# Design review: a minibinder against a winged helix DNA-binding protein

## The starting design and how it sits

The starting design is a 94-residue minibinder against a winged helix DNA-binding domain-containing protein from Alphaproteobacteria.

Starting design: DDDDDEAIERLYRETYSRMASLARENDNVAVALFTFVIFIEYLEGNDDDADDIRESADVMVDYLRFVLRRSGVSDDDIDEIISLFRRLVDRMIQ

Target: MVSDMTEEQPDRIIHQPVRTRIMAALFPLDPGAMLEFRDLKILTGASDGNLGGHITALEKARYIEVIKDFKAKRPRTRLMLSAEGRKAFDAYRTFLRALLDDGG

Folding the sequences together gives this model.
Amino acid sequence: MVSDMTEEQPDRIIHQPVRTRIMAALFPLDPGAMLEFRDLKILTGASDGNLGGHITALEKARYIEVIKDFKAKRPRTRLMLSAEGRKAFDAYRTFLRALLDDGG
Amino acid sequence: DDDDDEAIERLYRETYSRMASLARENDNVAVALFTFVIFIEYLEGNDDDADDIRESADVMVDYLRFVLRRSGVSDDDIDEIISLFRRLVDRMIQ
């Protein structure tokens, strides 16, 4: 898409219901703070099977980091918002607020 | 059942209103309010048993408490919001 005054279009990677929920859950946390996958699933209301693909899309965009390790010999997956993701979601929120303010 | 629906709606509106008032000047609270809305919508469509829903609500409580406290919300306001949220969830799972 050619950039012009319409560059206020929402981030196409974030602008998907599940991905917006993932970013929103992580955004208010401290930089570097992580959520376990199971907690993220709860906070986003995602059903089984869909969360993983959206996490992969956000990771490929470099908006989140996925950390896989072990807790008490069980696999553990944790997620954190990257600096790039934080900047991208901050812009995405500003776009949504600007749209609502114009309507009001 | 109709009385329960009215109580749920009132508790939802009260919880939302309290957080929305705080979110006006705090973007982190606004984002936490969005996550709260998503969680409630998930519960409305969810068939999980009551114990699983309570466990999920505990995750949401920890999240809300953490975000609101670091956003400078007073302990009294946090406690009230959490109390409203827990009452809302309790009604939704009955």

The binder meets the target with its second and third helices. Along helix 2, V31, F34, T35, I38 and F39 cover a surface that includes target R21, A24, F27, P28, I42 and L43, while binder D27 forms salt bridges with target R93 and R97. From helix 3, V59 rests on target D39, I42 and L43, Y63 hydrogen-bonds to the target backbone, and F66, V67 and R70 line the target loop from P28 to D30.

All structures and effects described here come from computation, with no experimental measurement. Each candidate makes its substitutions in the binder, starting from the best design so far, and is compared with that design.

## The central face, from target A24 to L43

The first candidate is A32->L/Y63->I. Binder A32 has no steady target contact, whereas Y63 hydrogen-bonds to the backbone of target A24 and A25 and lies against A25, L29 and L43. Predicted binding is far weaker, and no reliable bound arrangement emerges. Isoleucine cannot supply the tyrosine's hydrogen bonds, but either substitution could be responsible.

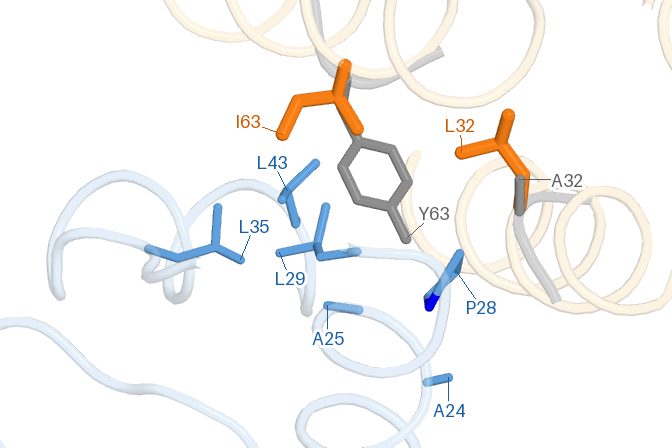
A32->L/Y63->I is laid onto the earlier pose near target A24, A25, P28, L29 and L43, with old side chains gray, new ones orange and target residues blue. Each close-up shows one of several predicted models, with close polar atoms joined by dashes; a bond that most other predictions lack is treated as absent in the text.

F39->Y adds a hydroxyl to the binder ring that rests on target I42. The predicted effect is strongly negative, and the binder can no longer be placed with confidence. The hydroxyl may land where there is neither room nor a polar partner for it.

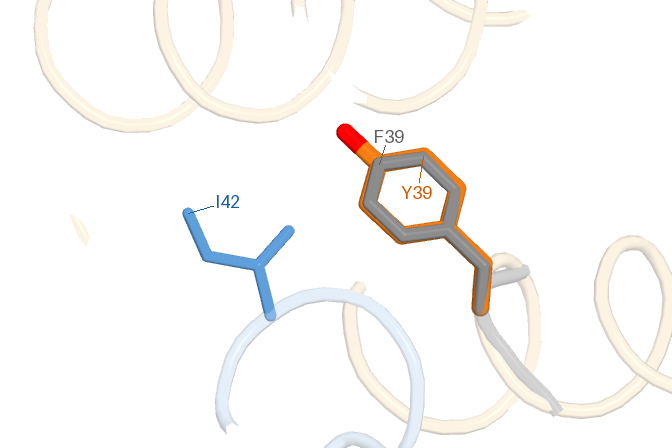
F39->Y is overlaid on the earlier pose beside target I42.

A32->Q alone puts a longer, polar side chain in place of an alanine with no consistent target partner. This candidate is predicted to bind far worse, and its docking is uncertain. A plausible reading is that the position has space only for a small residue.

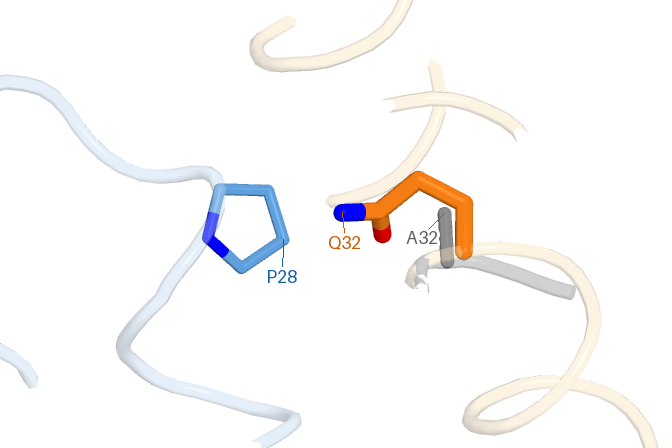
A32->Q is shown on the earlier pose with target P28.

Y63->L exchanges the tyrosine that bonds to target A24 and A25 for a shorter hydrophobic residue. Predicted binding is much weaker, with no dependable model of the complex. As the substitution stands alone, it suggests that hydrophobicity is insufficient here and that the ring's reach, its hydroxyl or both matter.

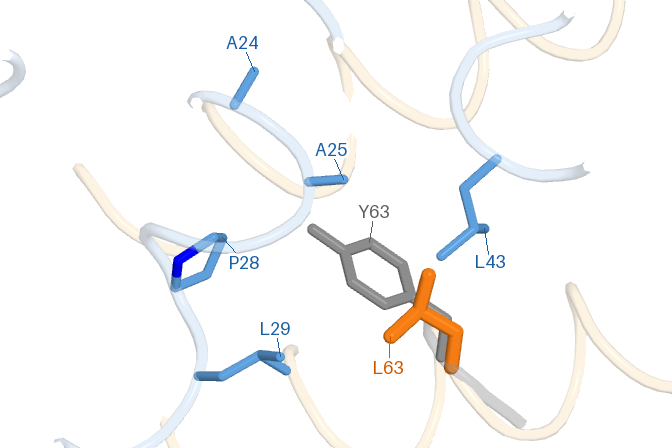
Y63->L is placed on the earlier pose among target A24, A25, P28, L29 and L43.

## Helix 2 and its neighbours on helix 3

L33->A trims a binder leucine that makes no regular contact with the target. The predicted effect is large and negative, leaving the bound position unresolved. Interface contacts do not explain this; the leucine may support the binder's own fold.

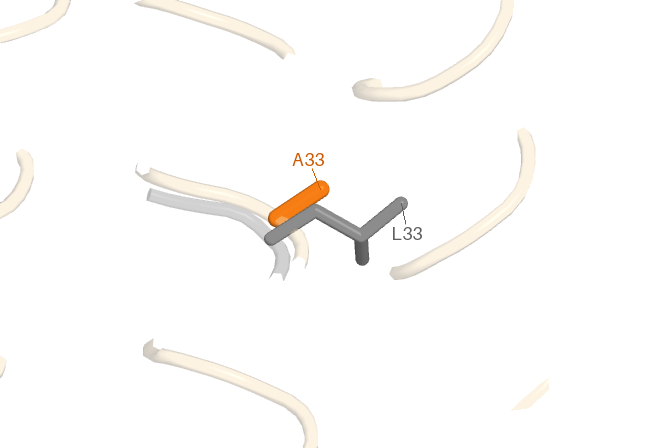
L33->A is shown with no target residue close enough to draw.

In N28->W/A30->E, the outgoing asparagine lies against target P28 and the alanine only grazes target R97. The pair is predicted to bind far worse, and no convincing complex forms. Tryptophan may be too bulky beside the proline, and any attraction between glutamate and arginine seems not to compensate, although the two effects cannot be separated.

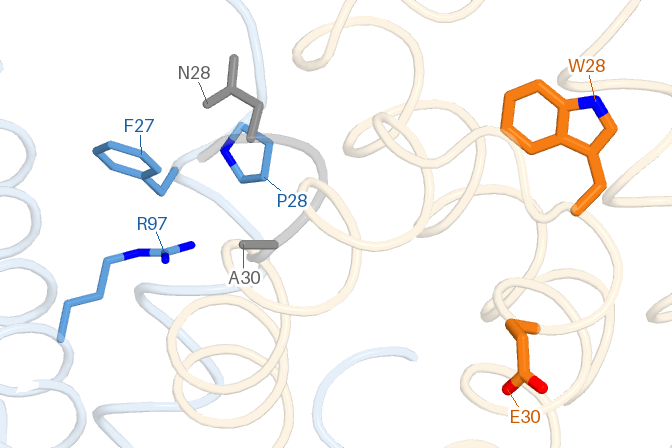
N28->W/A30->E is superimposed on the earlier pose near target F27, P28 and R97.

A30->Q/V67->F changes the same alanine near target R97, along with a helix 3 valine that touches target P28. Predicted binding is far weaker, and the new contacts cannot be trusted. A phenyl ring could crowd the target loop, but position 30 also changes in both this candidate and the previous one, so it remains a possible cause.

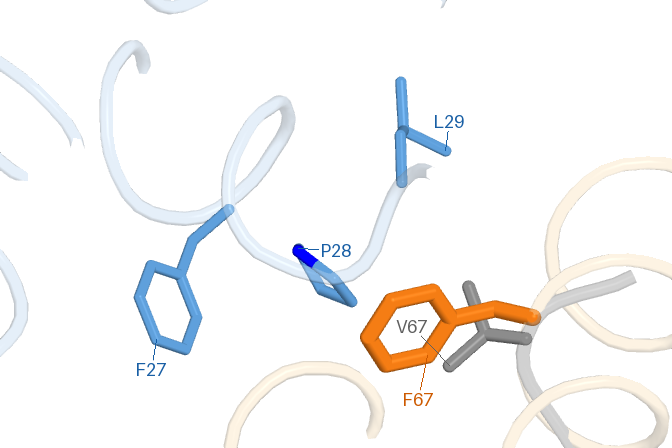
V67->F is laid onto the earlier pose by target F27, P28 and L29.

F34->Q replaces the ring that covers target T20, R21 and A24 with a flexible amide. The predicted effect is sharply negative, with no settled binding geometry. Glutamine probably cannot replace the broad nonpolar surface that phenylalanine offers this target helix.

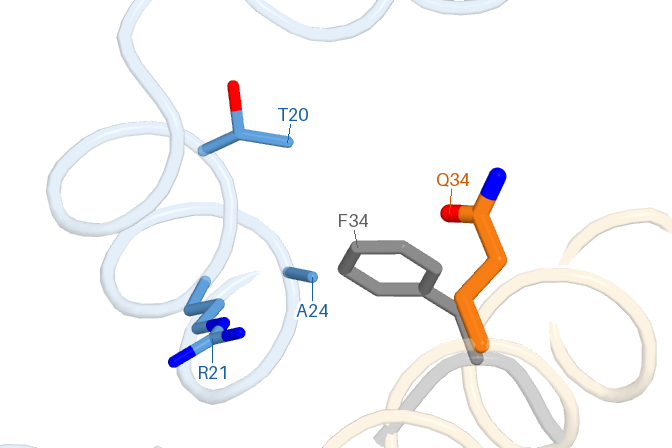
F34->Q is shown with target T20, R21 and A24.

F34->W/Y63->K enlarges that ring over target T20, R21 and A24, and swaps the tyrosine bonded to target A24 and A25 for lysine. The candidate is predicted to bind much worse and lacks a reliable pose. A charge among the target's leucines is likely costly, so the result says little about tryptophan at 34 by itself.

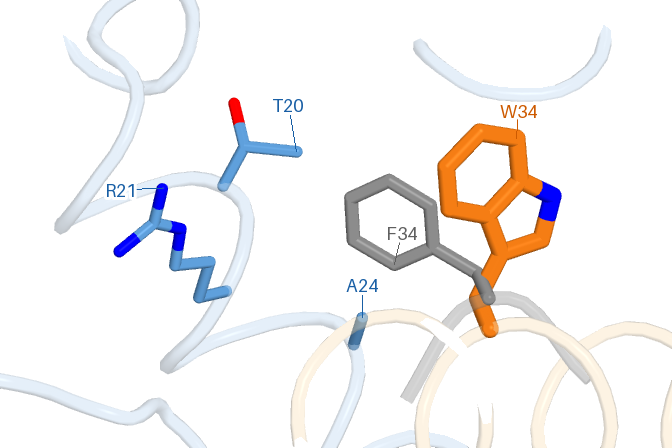
F34->W is overlaid on the earlier pose against target T20, R21 and A24.

## Around target I42

F39->W puts a larger aromatic where phenylalanine meets target I42. Predicted binding is far weaker, and the binder's placement becomes uncertain. Together with the tyrosine result, this suggests a site with little room for an enlarged ring. The starting design is still the best design so far.

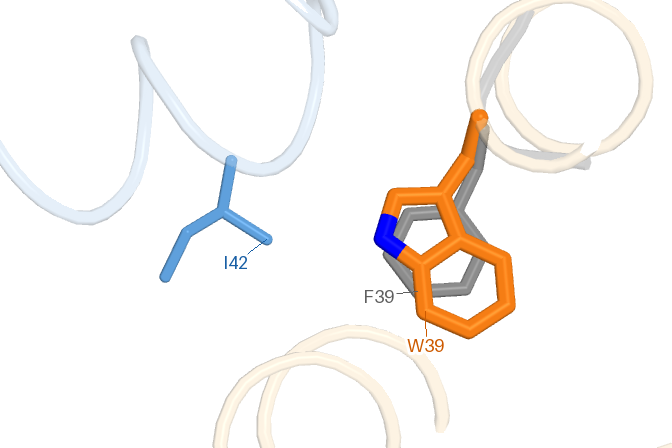
F39->W is set on the earlier pose next to target I42.

S56->K lengthens a helix 3 residue that also touches target I42 and gives it a positive charge. The predicted effect is large and positive, and K56 is carried forward. The lysine still contacts I42, and binder V31 gains target R93. Binder D27 loses its salt bridge to target R97, while Y63 and R70 lose their backbone bonds to target A24 and P28, respectively. Lysine's long stem may cover I42 better, or its charge may suit nearby target D39, but no such salt bridge appears and the contacts leave the size of the gain unexplained.

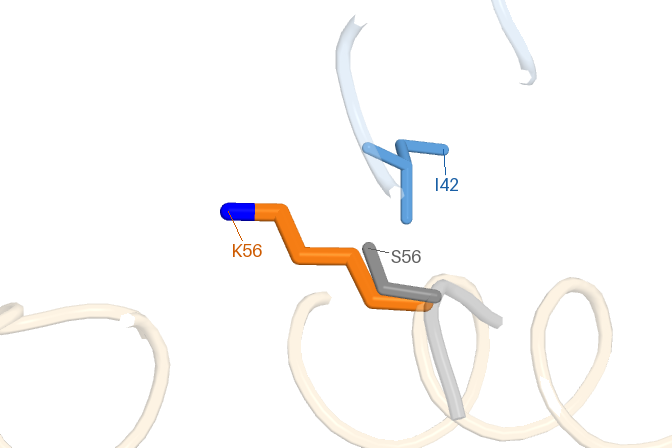
S56->K is shown beside target I42.

F39->L sets a smaller aliphatic residue in place of the ring on target I42. This candidate is predicted to bind far worse than the best design so far. Leucine scarcely reaches I42, and binder V31 loses target R93, although Y63 regains its bond to target A24. With both larger and smaller replacements faring poorly, the site appears closely matched to phenylalanine.

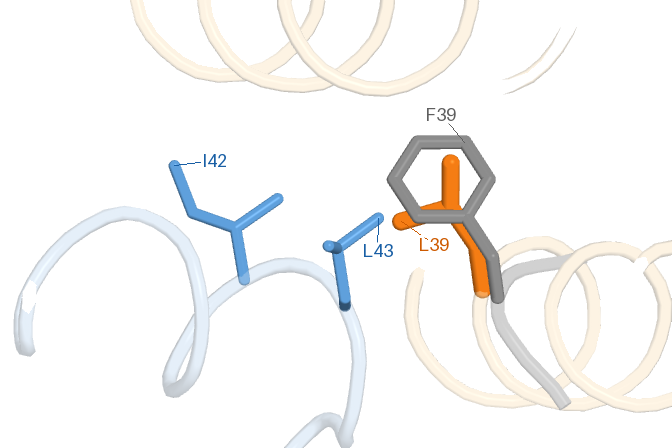
F39->L is shown near target I42 and L43.

## The target loop from P28 to L35

F66->V shrinks the binder residue lying on target L29. Predicted binding is stronger, and this becomes the best design so far. Valine only brushes L29, binder V31 loses target P28, and binder F34 loses target T20. These losses do not account for an improvement; perhaps the rigid ring fits awkwardly against the loop.

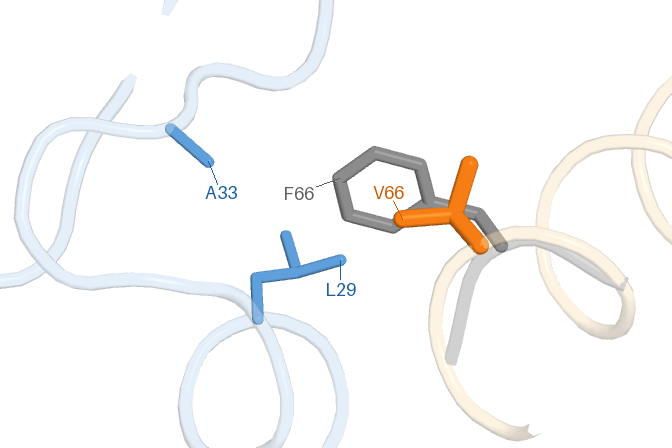
F66->V is shown with target L29 and A33.

N28->I/V66->R changes the asparagine on target P28 and the valine that skims target L29. The predicted effect is positive, and both substitutions are kept alongside K56. Binder I28 touches target F27 and P28, while R66 lies along target L29 and hydrogen-bonds to the backbone of target M34. Target P28 also gains contact with binder V31 and A32 and recovers its backbone bond from R70. Isoleucine plausibly suits the nonpolar patch, and arginine offers a flexible stem with a polar tip, but neither can be credited alone.

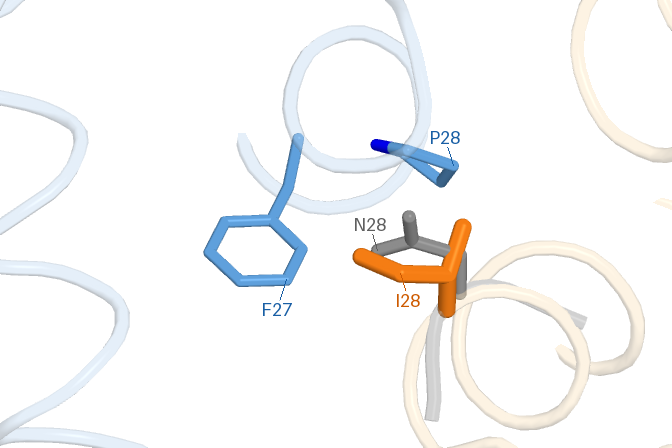
N28->I is shown against target F27 and P28.

M60->S/R66->L replaces a methionine that now rests on target L43 and the arginine that engages target L29 and M34. Predicted binding is much weaker. Serine makes only glancing contact with target I42 and L43, and leucine keeps L29 without the backbone bond. Binder V31 also loses target F27 and R93, and A32 loses target P28. Reduced cover on L43, the missing hydrogen bond or both could explain the drop.

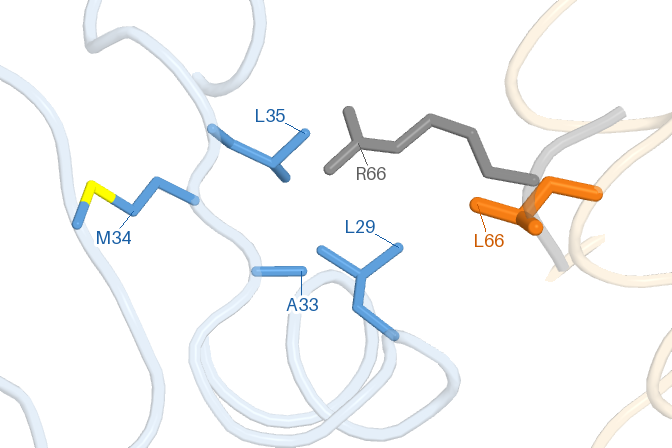
R66->L is shown among target L29, A33, M34 and L35.

## Around target A24 and A25

V31->S puts a small polar residue where valine contacts target A24, F27, P28 and R93. The candidate is predicted to bind worse. Serine keeps P28 and hydrogen-bonds to the A24 backbone, while binder D27 and T35 pick up packing against target R93 and A25, respectively. These additions apparently do not repay the loss of valine's wider nonpolar contact.

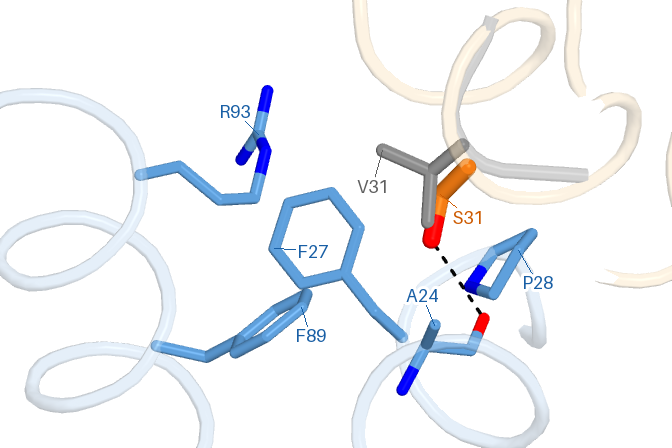
V31->S is shown with target A24, F27, P28, F89 and R93.

A32->Y/T35->M enlarges two compact binder residues, which touch target P28 and L43, respectively. The predicted effect is strongly negative, and the complex has no well-defined arrangement. Crowding at 32 would agree with the earlier leucine and glutamine candidates, though methionine at 35 may contribute too.

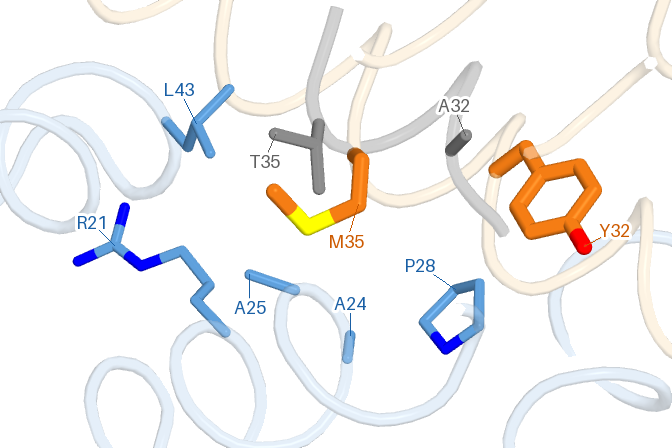
A32->Y/T35->M is laid onto the earlier pose near target R21, A24, A25, P28 and L43.

Y63->W substitutes a larger ring for the tyrosine that bonds to the target A25 backbone and touches A25, L29 and L43. Predicted binding is weaker. Tryptophan preserves those interactions and adds target P28 and L35, and binder V31 and Y42 gain target F89 and I42, respectively. However, binder Y42 loses both its hydrogen bond and its packing with target R21, and A32 loses target P28. The bigger ring may shift the binder enough to disturb contacts elsewhere.

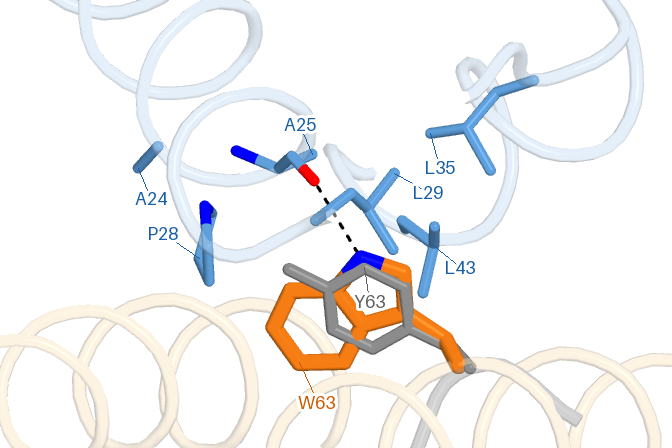
Y63->W is shown among target A24, A25, P28, L29, L35 and L43.

## The whole interface

The best design overall carries N28->I/S56->K/F66->R. It is predicted to bind far better than the starting design, and its interface is modelled with confidence.

Final design: DDDDDEAIERLYRETYSRMASLARENDIVAVALFTFVIFIEYLEGNDDDADDIREKADVMVDYLRRVLRRSGVSDDDIDEIISLFRRLVDRMIQ

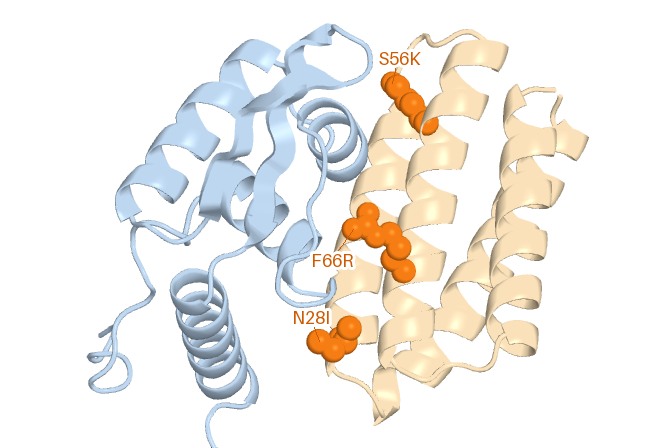
The final complex shows the target in pale blue and the binder in pale orange, with side chains that differ from the start as orange spheres.

## What this target wants from a binder

The predictions favor a closely fitted, mostly nonpolar centre. On the binder, that means valine at 31 against target A24, F27 and P28, phenylalanine at 34 over target R21 and A24, and phenylalanine at 39 on target I42. Binder position 63 does best with tyrosine, which combines ring packing with a hydrogen bond to the target A25 backbone. Binder T35, I38, V59 and M60 complete the cover around target I42 to T44, though none is tested alone.

At the edges, the predictions favor long, positively charged side chains: lysine at 56, the clearest single gain, and arginine at 66, whose benefit is seen only together with a nonpolar isoleucine at 28. The final model also has salt bridges from binder D27 to target R93 and R97 and from binder R70 to target D30. Neither binder position is varied, and R70 sits close to the like charge of target R86.

The predictions argue against enlarging binder A32, trimming L33, putting polar residues at 31 or 34, resizing F39, or replacing Y63 with an aliphatic residue or a bulkier ring. Large aromatics at 28 and 67 deserve caution, although that evidence comes from paired substitutions. Added contacts alone are a poor guide: W63 touches more of the target and is predicted to bind worse, while V66 touches less than the original phenylalanine and is predicted to bind better.